User: The target is a cold shock domain-containing protein from Gammaproteobacteria: MSKSPKGRSGQSPKRKPAAKPANRPAPVNSAKETGIVKWFNVKKGFGFITRDAGDDIFVHYRNIEGNGRRAIAEGDRVQFVVIDGDKGLQADEVETI

The starting antibody Fv, numbered sequentially along each chain, is: VH: QVQLQQSGPGLVKPSGTLSLTCAVSGASVSDGYSLSWVRQSPGRGLEWIGGIFLSGYINYSPSLKSRVTMSVDQPKNQFSLHLTSVTAADTAVYYCARVGSKGDYWGQGTLVTVSS VL: DIQLTQSPSSLSVSVGDRVTITCRASQALILGVAWYQQKPGKAPKLLLYATKNLGSGVPSRFSGSGSGTDFTLTISSLQPEDFATYYCQHDGVASFFGGGTKVEIK

Predicted structure:
Amino acid sequence: MSKSPKGRSGQSPKRKPAAKPANRPAPVNSAKETGIVKWFNVKKGFGFITRDAGDDIFVHYRNIEGNGRRAIAEGDRVQFVVIDGDKGLQADEVETI
Amino acid sequence: QVQLQQSGPGLVKPSGTLSLTCAVSGASVSDGYSLSWVRQSPGRGLEWIGGIFLSGYINYSPSLKSRVTMSVDQPKNQFSLHLTSVTAADTAVYYCARVGSKGDYWGQGTLVTVSS
Amino acid sequence: DIQLTQSPSSLSVSVGDRVTITCRASQALILGVAWYQQKPGKAPKLLLYATKNLGSGVPSRFSGSGSGTDFTLTISSLQPEDFATYYCQHDGVASFFGGGTKVEIK
């Protein structure tokens, strides 16, 4: 049940080496992904998007782009980028399409 | 580009009503995630008063809930704060704010003094 | 009601110092915290939202971390313009603030 963690030493942020390309092509517009809003609770300020790959990703109300009257809701088609948030992956720059 | 401009009286008599208005330019008052009011007593920290959220949901600070009303005037692109039965403890700088993606926009602040 | 406790209440520091400010919540925060900078006579300015994301135009010397009940704002190398009061706020719909941390010149 347990697994070995990987340790890290050295804390300096560094020059990054030439990165290998990802195995998956960027889905939309330079690494943007698409998906469908699973649910979004306006009173709680968060929700989830089902990515086109099938897994769900967290969306914080601050990461929703736009004009306010375009709050996302269940069933909306959206585009977004994936970032590494404080609790794992979350959607950023979320817009309805 | 979004700007918030506050207006309203800076002096209110005890037991009266504090009334402030926040005019939004560069965006619709209906845009963004929420509209809020925050106050700061002299020499003290920030206190959230309440917020109006998308679809009209309103949440007030429990300590002020019985005395506070907030509203939106969409034709004028404004939102407002009303605080009733004021006392000297309500003397503060009042700020309006519009919470949005990756940023907030704040009004300039209005010092409201509750005094005879 | 969620209470936020900031520590320290004040710091006396020099330009170039690494500054660490903590914010502890009375219960776990799903949405994390926002951090604000306020200078005398001015409205607060958003620095960080959702715990670790930089607000628009905020220098990268500001960073945030934490989860659950314990959150931290770090200024990696303090600049002269960073002397101010800093507030954490629950980054949610009931938007209570911490008591503030005044960062002053030594």
């Amino acid at each position: 049940m347990s697994k070995s963690p990987k340790g890290r030493s050295g804390q300096s942020p560094k020059r990054k080496p030439a990165a290998k390309p990802a195995n998956r092509p960027a889905p939309v517009n330079s690494a943007k992904e698409t998906g469908i809003v699973k649910w979004f609770n306006v009173k709680k300020g968060f929700g989830f998007i089902t990515r086109d790959a099938g897994d769900d990703i967290f969306v914080h109300y601050r990461n929703i782009e736009g004009n306010g009257r375009r709050a996302i809701a269940e069933g909306d088609r959206v585009q977004f980028v994936v970032i590494d948030g404080d609790k794992g992956l979350q959607a950023d720059e979320v817009e309805t399409i | 580009q979004v700007q918030l401009q506050q207006s309203g009286p800076g002096l209110v008599k005890p037991s009266g009503t504090l009334s402030l208005t926040c005019a939004v330019s560069g965006a619709s008052v209906s845009d963004g995630y929420s509209l809020s009011w925050v106050r700061q007593s002299p020499g003290r920290g920030l206190e959230w008063i309440g917020g109006i959220f998308l679809s009209g949901y309103i949440n007030y600070s429990p300590s002020l809930k019985s005395r506070v009303t907030m509203s939106v005037d969409q034709p004028k692109n404004q939102f407002s704060l009303h605080l009733t039965s004021v006392t000297a403890a309500d003397t503060a700088v009042y700020y309006c704010a519009r919470v949005g993606s990756k940023g907030d926009y704040w009004g300039q602040g209005t010092l409201v003094t509750v005094s005879s | 009601d969620i209470q936020l406790t900031q520590s320290p209440s004040s710091l006396s520091v020099s330009v170039g110092d690494r500054v660490t400010i903590t914010c502890r919540a009375s219960q776990a925060l799903i949405l994390g915290v926002a951090w604000y900078q306020q200078k005398p006579g001015k409205a607060p300015k958003l620095l960080l939202y959702a715990t670790k994301n930089l607000g628009s135009g905020v220098p990268s010397r500001f960073s945030g971390s934490g989860s659950g009940t314990d959150f931290t704002l770090t200024i990696s190398s303090l600049q002269p313009e960073d002397f101010a009061t800093y507030y954490c706020q629950h980054d949610g719909v009931a938007s209570f603030f911490g008591g503030g941390t005044k960062v002053e010149i030594k």

Expert: All the structures and binding effects discussed here are computed, and none has been measured.

User: What happens with leucine in place of VH Ser30, in CDR-H1?

Expert: The change is favored by the calculation and carries forward. Serine rests against target Arg69, whereas leucine makes backbone hydrogen bonds with target Gly68 and Arg69. VH Tyr33 also gains contacts with target Arg62 and Ile64. Since the new bonds at position 30 use its main chain, leucine probably helps by reseating CDR-H1 against this target loop.

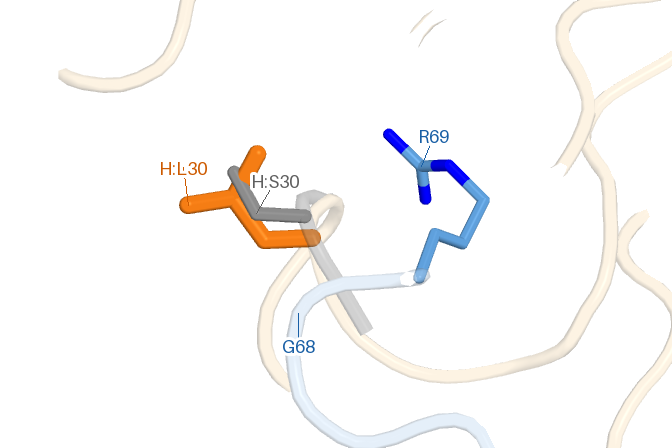
Leucine in place of VH Ser30 near target Gly68 and Arg69, with the old side chain gray, the new one orange and target residues blue. Each close-up shows one of several predicted models, with close polar atoms joined by dashes; the text counts only contacts that most of the models share.

User: What about glutamate in place of VH Leu35, with asparagine in place of VL Ala50?

Expert: That design comes out behind in the prediction. VL Asn50 keeps alanine's packing on target His60 and adds a hydrogen bond to target Gln90. However, VH Glu35 loses leucine's contact with target Arg69, despite their opposite charges, and CDR-H1 loses backbone bonds to target Gly66 and Arg69. Neither change can be blamed separately.

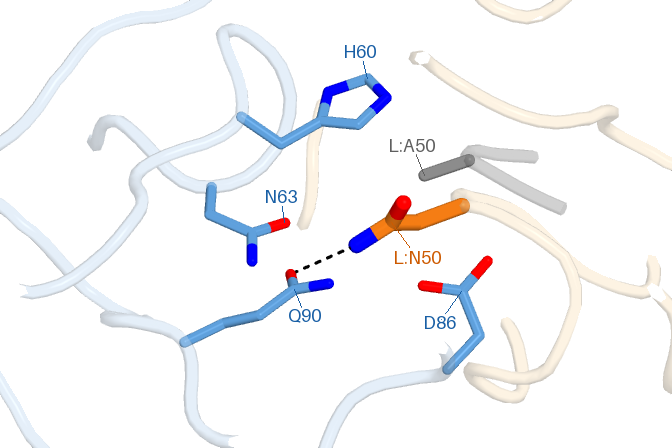
Asparagine in place of VL Ala50, with target His60, Asn63, Asp86 and Gln90.

User: And arginine in place of VL Gly92, in CDR-L3?

Expert: It is predicted to be very harmful, and no reliable pose emerges. Glycine only grazes target Tyr61. A long, positive side chain may not fit there, especially near target Lys43 and Lys44.

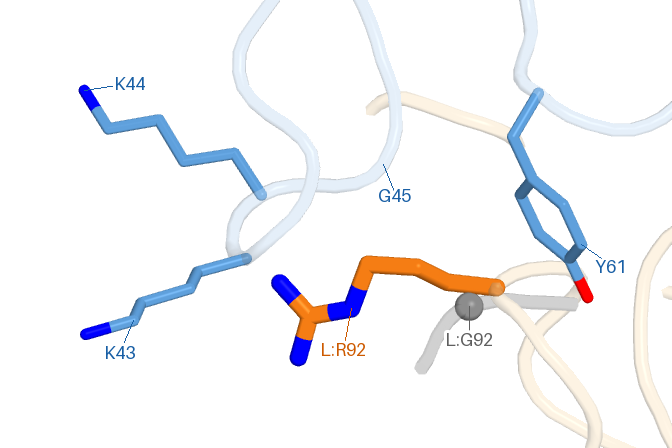
Arginine in place of VL Gly92, overlaid on the earlier pose, with target Lys43, Lys44, Gly45 and Tyr61.

User: How does glycine in place of VH Ser101 fare?

Expert: It is expected to hurt. This CDR-H3 position trades a faint contact with target Glu65 for one with target Arg62. VH Lys102 gains a salt bridge to target Asp92, but CDR-H1 loses backbone bonds to target Gly68 and Arg69, which may matter more.

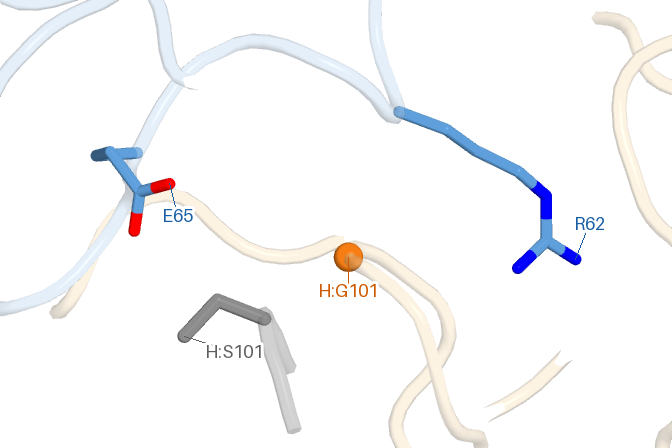
Glycine in place of VH Ser101, with target Arg62 and Glu65.

User: Suppose CDR-H2 has tyrosine in place of VH Leu54.

Expert: The calculation disfavors it. Leucine nestles among target Phe40, Tyr61, Ile64, Arg69 and Ala71, a largely hydrophobic patch. Tyrosine keeps Tyr61 and Ala71 and reaches Gly68, but the pose shifts and CDR-H1 loses backbone bonds. The rigid ring seems a poorer fit than a branched aliphatic chain.

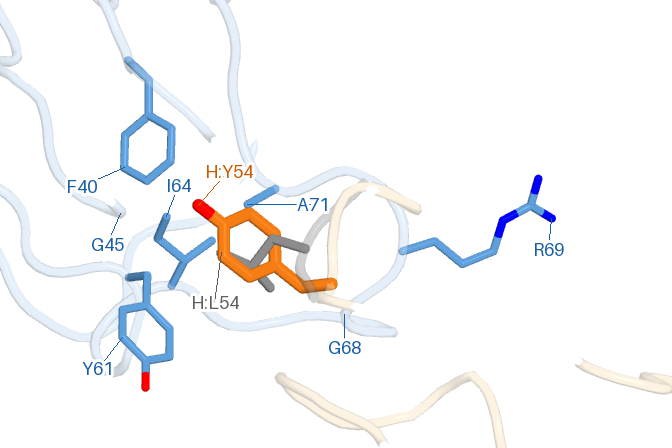
Tyrosine in place of VH Leu54, with surrounding target residues including Phe40, Tyr61, Ile64 and Ala71.

User: What does asparagine in place of VH Tyr33 do?

Expert: It comes out ahead in the prediction, giving a new best design so far. Tyrosine lies along target Arg62, Ile64, Glu65 and Gly66, with a hydrogen bond to the Arg62 backbone. Asparagine bonds to the backbone of target Tyr61, Arg62 and Ile64 and packs against Tyr61 and Arg62. Its compact amide, both donor and acceptor, appears well matched to the exposed main chain of this short helix and the adjoining loop.

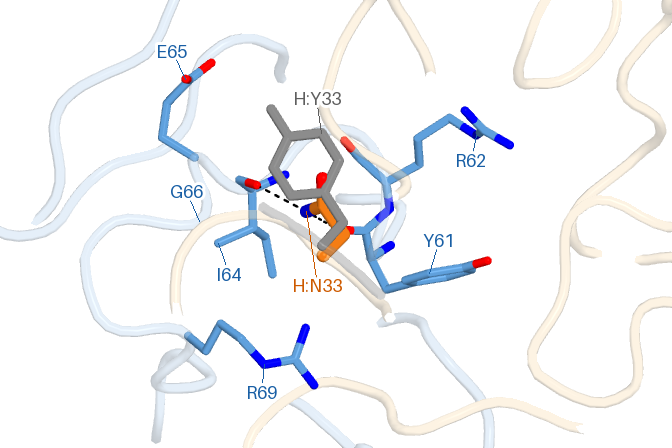
Asparagine in place of VH Tyr33, with target residues including Tyr61, Arg62 and Ile64.

User: How about phenylalanine in place of VH Ser34, plus glutamate in place of VL Asp91?

Expert: The pair is strongly disfavored by the calculation, which finds no dependable pose. VH Ser34 only brushes target Arg69, while VL Asp91 contacts target His60 and forms a salt bridge with target Arg62. The ring could crowd CDR-H1, or the longer acid could misplace that bridge.

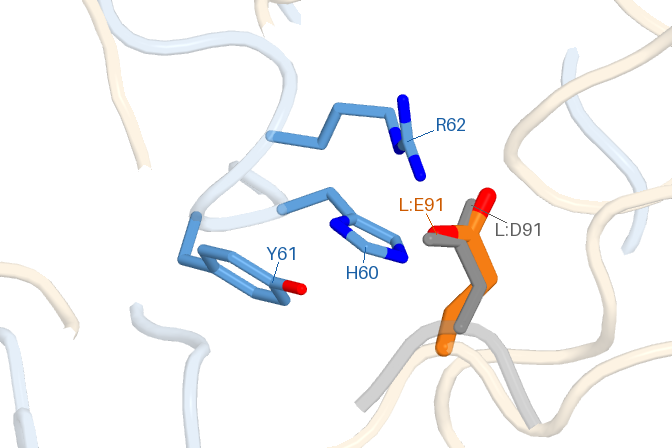
Glutamate in place of VL Asp91, overlaid on the earlier pose, with target His60, Tyr61 and Arg62.

User: And tryptophan in place of VH Asp104?

Expert: It is expected to hurt badly, and the complex cannot be modelled with confidence. This aspartate has no consistent target contact in the best design so far, so contacts don't explain the result. A bulky indole might disturb the base of CDR-H3.

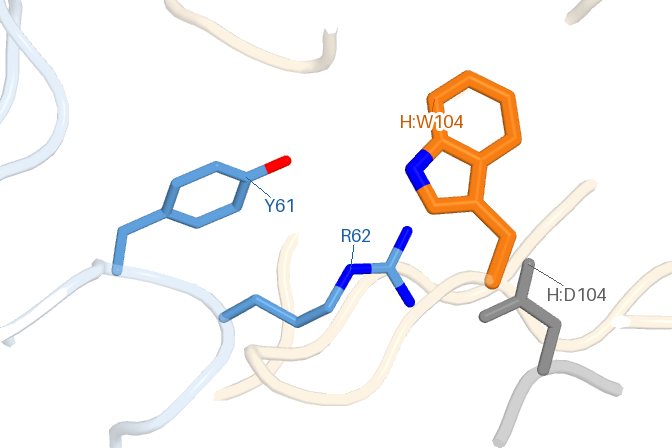
Tryptophan in place of VH Asp104, overlaid on the earlier pose, with target Tyr61 and Arg62.

User: What follows from glycine in place of VH Ser55, with glutamine in place of VL Tyr49?

Expert: Together they are predicted to be helpful, and both carry forward. VH Gly55 keeps the backbone bond to target Arg69 but gives up serine's bond to target Ala71. In the framework, VL Gln49 loses tyrosine's bond to target Asp92 and most of its contact with target Arg62. Meanwhile, VH Ser34 gains a hydrogen bond to target Arg62, and VL Lys52 gains one to target Gly85, though some other contacts go. Smaller side chains may let the interface resettle, but the credit cannot be divided.

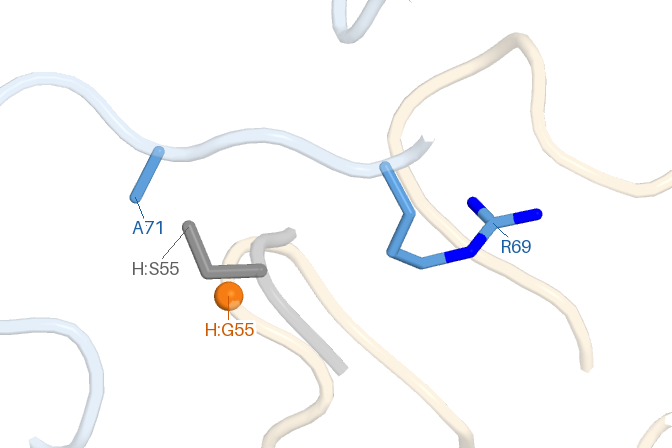
Glycine in place of VH Ser55, with target Arg69 and Ala71.

User: What about leucine in place of VL Asn53, in CDR-L2?

Expert: It comes out far behind in the prediction. Asparagine skims target Ile83, whereas leucine packs against target Pro25, in the N-terminal stretch. Across the interface, VH Val29 and Leu30 lose their backbone bonds to target Arg69, and the new packing apparently cannot compensate.

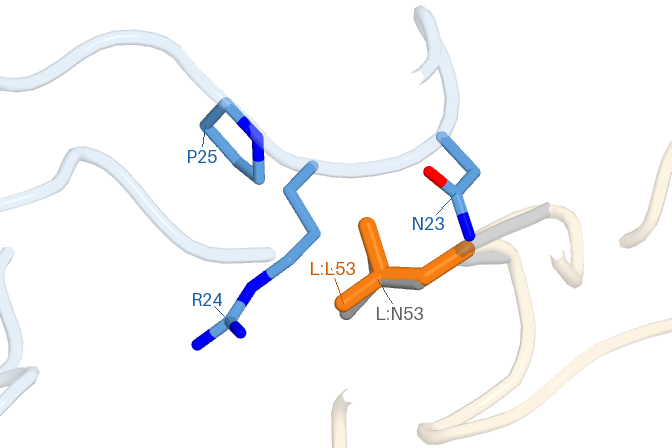
Leucine in place of VL Asn53, with target Asn23, Arg24 and Pro25.

User: Consider isoleucine in place of VH Leu30 and leucine in place of VH Tyr57.

Expert: The calculation strongly disfavors this design. VH Ile30 bonds to the backbone of target Gly68 instead of Arg69, and VH Val29, Asp31 and Gly32 also lose their bonds to Arg69. VH Leu57 keeps tyrosine's contact with target Val42 but loses target Lys43. Isoleucine's branching near the backbone may reshape CDR-H1, although the missing ring could matter too.

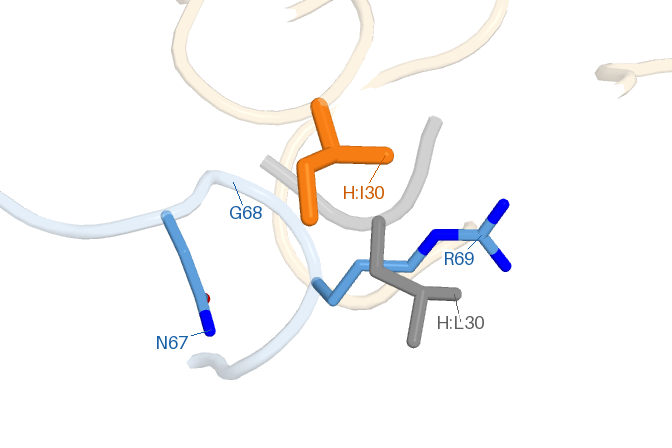
Isoleucine in place of VH Leu30, with target Asn67, Gly68 and Arg69.

User: What happens with aspartate in place of VL Leu29 and lysine in place of VL Asn53?

Expert: The combination is predicted to be harmful. Both original residues touch the target only lightly. VL Asp29 gains a backbone bond to target Lys87, and VL Lys53 a salt bridge to target Asp92. Yet VH Ser34 loses its bond to target Arg62, and VL Leu31 its bond to target His60. Gains at the edge may come at the center's expense.

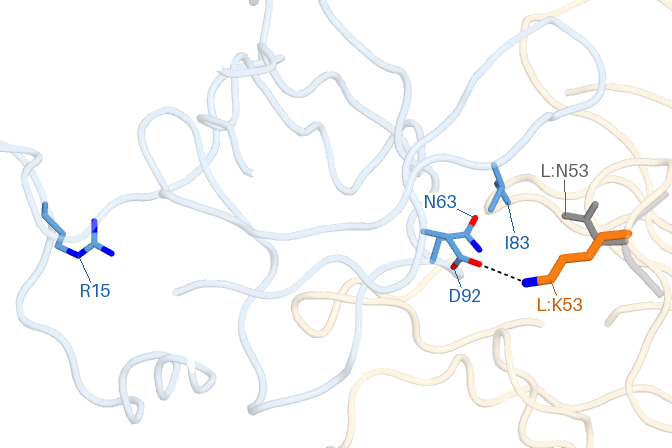
Lysine in place of VL Asn53, with target Arg15, Asn63, Ile83 and Asp92.

User: And histidine in place of VH Leu35, with leucine in place of VH Phe53?

Expert: This design falls far behind in the prediction, with no trustworthy pose. VH Leu35 packs against target Arg69 and VH Phe53 against target Tyr61. Losing either the nonpolar support or the aromatic partner could be responsible.

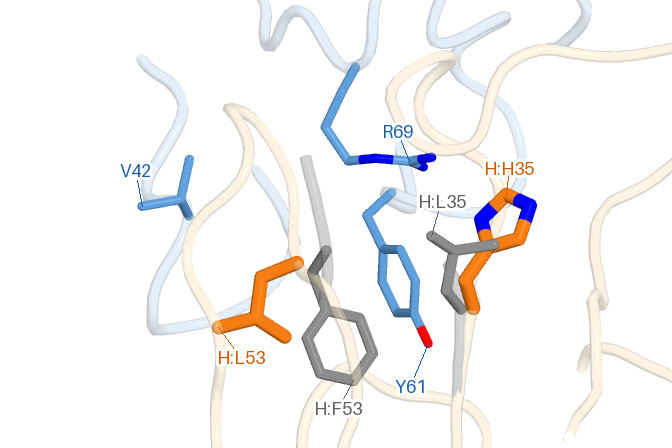
Histidine in place of VH Leu35 and leucine in place of VH Phe53, overlaid on the earlier pose, with target Val42, Tyr61 and Arg69.

User: How does glutamate in place of VL Gly55 do?

Expert: It is expected to hurt considerably. Neither residue holds a steady target contact, yet the pose moves and VH Val29 and Leu30 lose their bonds to target Arg69. The effect looks indirect, perhaps because CDR-L2 relies on glycine's backbone freedom.

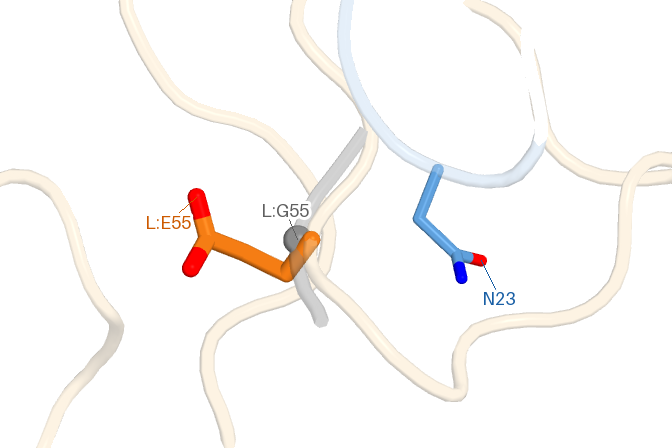
Glutamate in place of VL Gly55, with target Asn23.

User: What about tyrosine in place of VH Asn33?

Expert: This reversal is strongly disfavored by the calculation. Asparagine's bonds to target Tyr61, Arg62 and Ile64 disappear, tyrosine finds no lasting contact, and the pose shifts. With VH Gly55 and VL Gln49 now present, the small amide again seems the better fit.

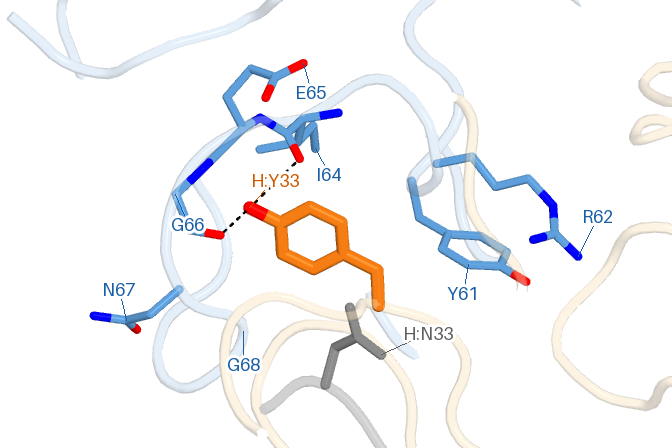
Tyrosine in place of VH Asn33, with target residues Tyr61 through Gly68.

User: And serine in place of VH Gly100, in CDR-H3?

Expert: It is predicted to be very harmful. Both residues just graze target Arg62, so local contacts explain little. VH Val29 and Leu30 again lose their bonds to target Arg69, suggesting that even a small side chain here can unsettle neighboring CDR-H1.

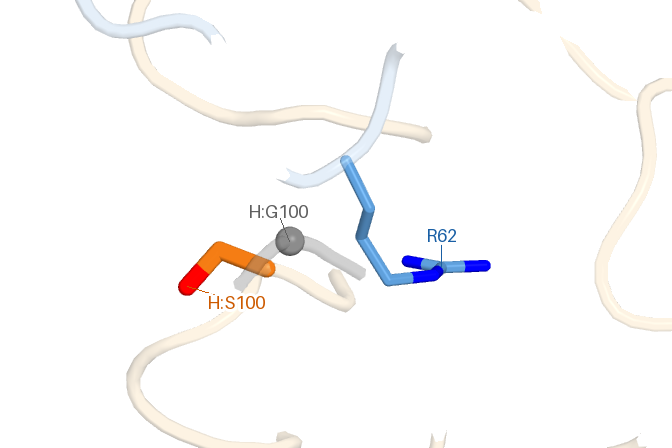
Serine in place of VH Gly100, with target Arg62.

User: Which design is best overall, and what does this target want?

Expert: The design carrying VH Leu30, Asn33 and Gly55 with VL Gln49 comes out far ahead of the start in the prediction, with a confidently modelled interface: VH: QVQLQQSGPGLVKPSGTLSLTCAVSGASVLDGNSLSWVRQSPGRGLEWIGGIFLGGYINYSPSLKSRVTMSVDQPKNQFSLHLTSVTAADTAVYYCARVGSKGDYWGQGTLVTVSS VL: DIQLTQSPSSLSVSVGDRVTITCRASQALILGVAWYQQKPGKAPKLLLQATKNLGSGVPSRFSGSGSGTDFTLTISSLQPEDFATYYCQHDGVASFFGGGTKVEIK

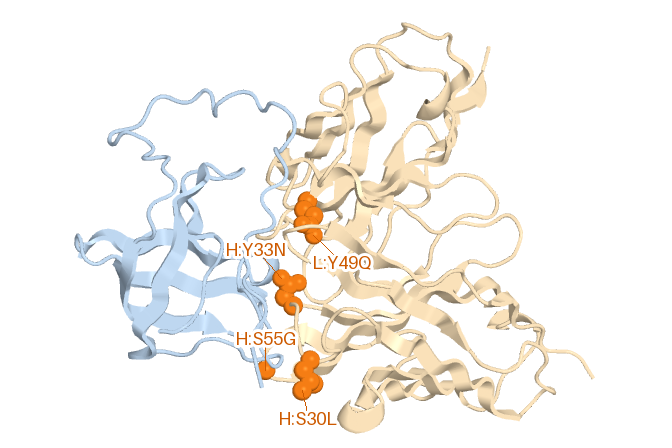
The final complex, with the target pale blue, the binder pale orange and side chains that differ from the start as orange spheres.

The predictions favor backbone bonding between VH residues 29 to 32 and the target's Gly66 to Arg69 loop, with leucine at VH 30. Many disfavored designs lose part of this network, even through distant changes. They also favor a compact amide at VH 33 for the target backbone at Tyr61, Arg62 and Ile64, while VH Ser34 and acidic VL Asp91 hold target Arg62.

Nonpolar packing surrounds these bonds. Leucine is preferred to tyrosine at VH 54, against target Tyr61, Ile64 and Ala71. VH Leu35 meets target Arg69, aromatic VH Phe53 and Tyr57 meet target Tyr61 and Lys43 respectively, and VL Ile30 and Leu31 cover target Phe46, though these binder positions are never changed singly. VH Gly55 and VL Gln49 are supported only as a pair.

The predictions argue against replacing VH Gly100, VL Gly55 or VL Gly92, putting bulky rings at VH 33, 54 or 104, and adding peripheral contacts at the cost of the bonds to target Arg62 and Arg69.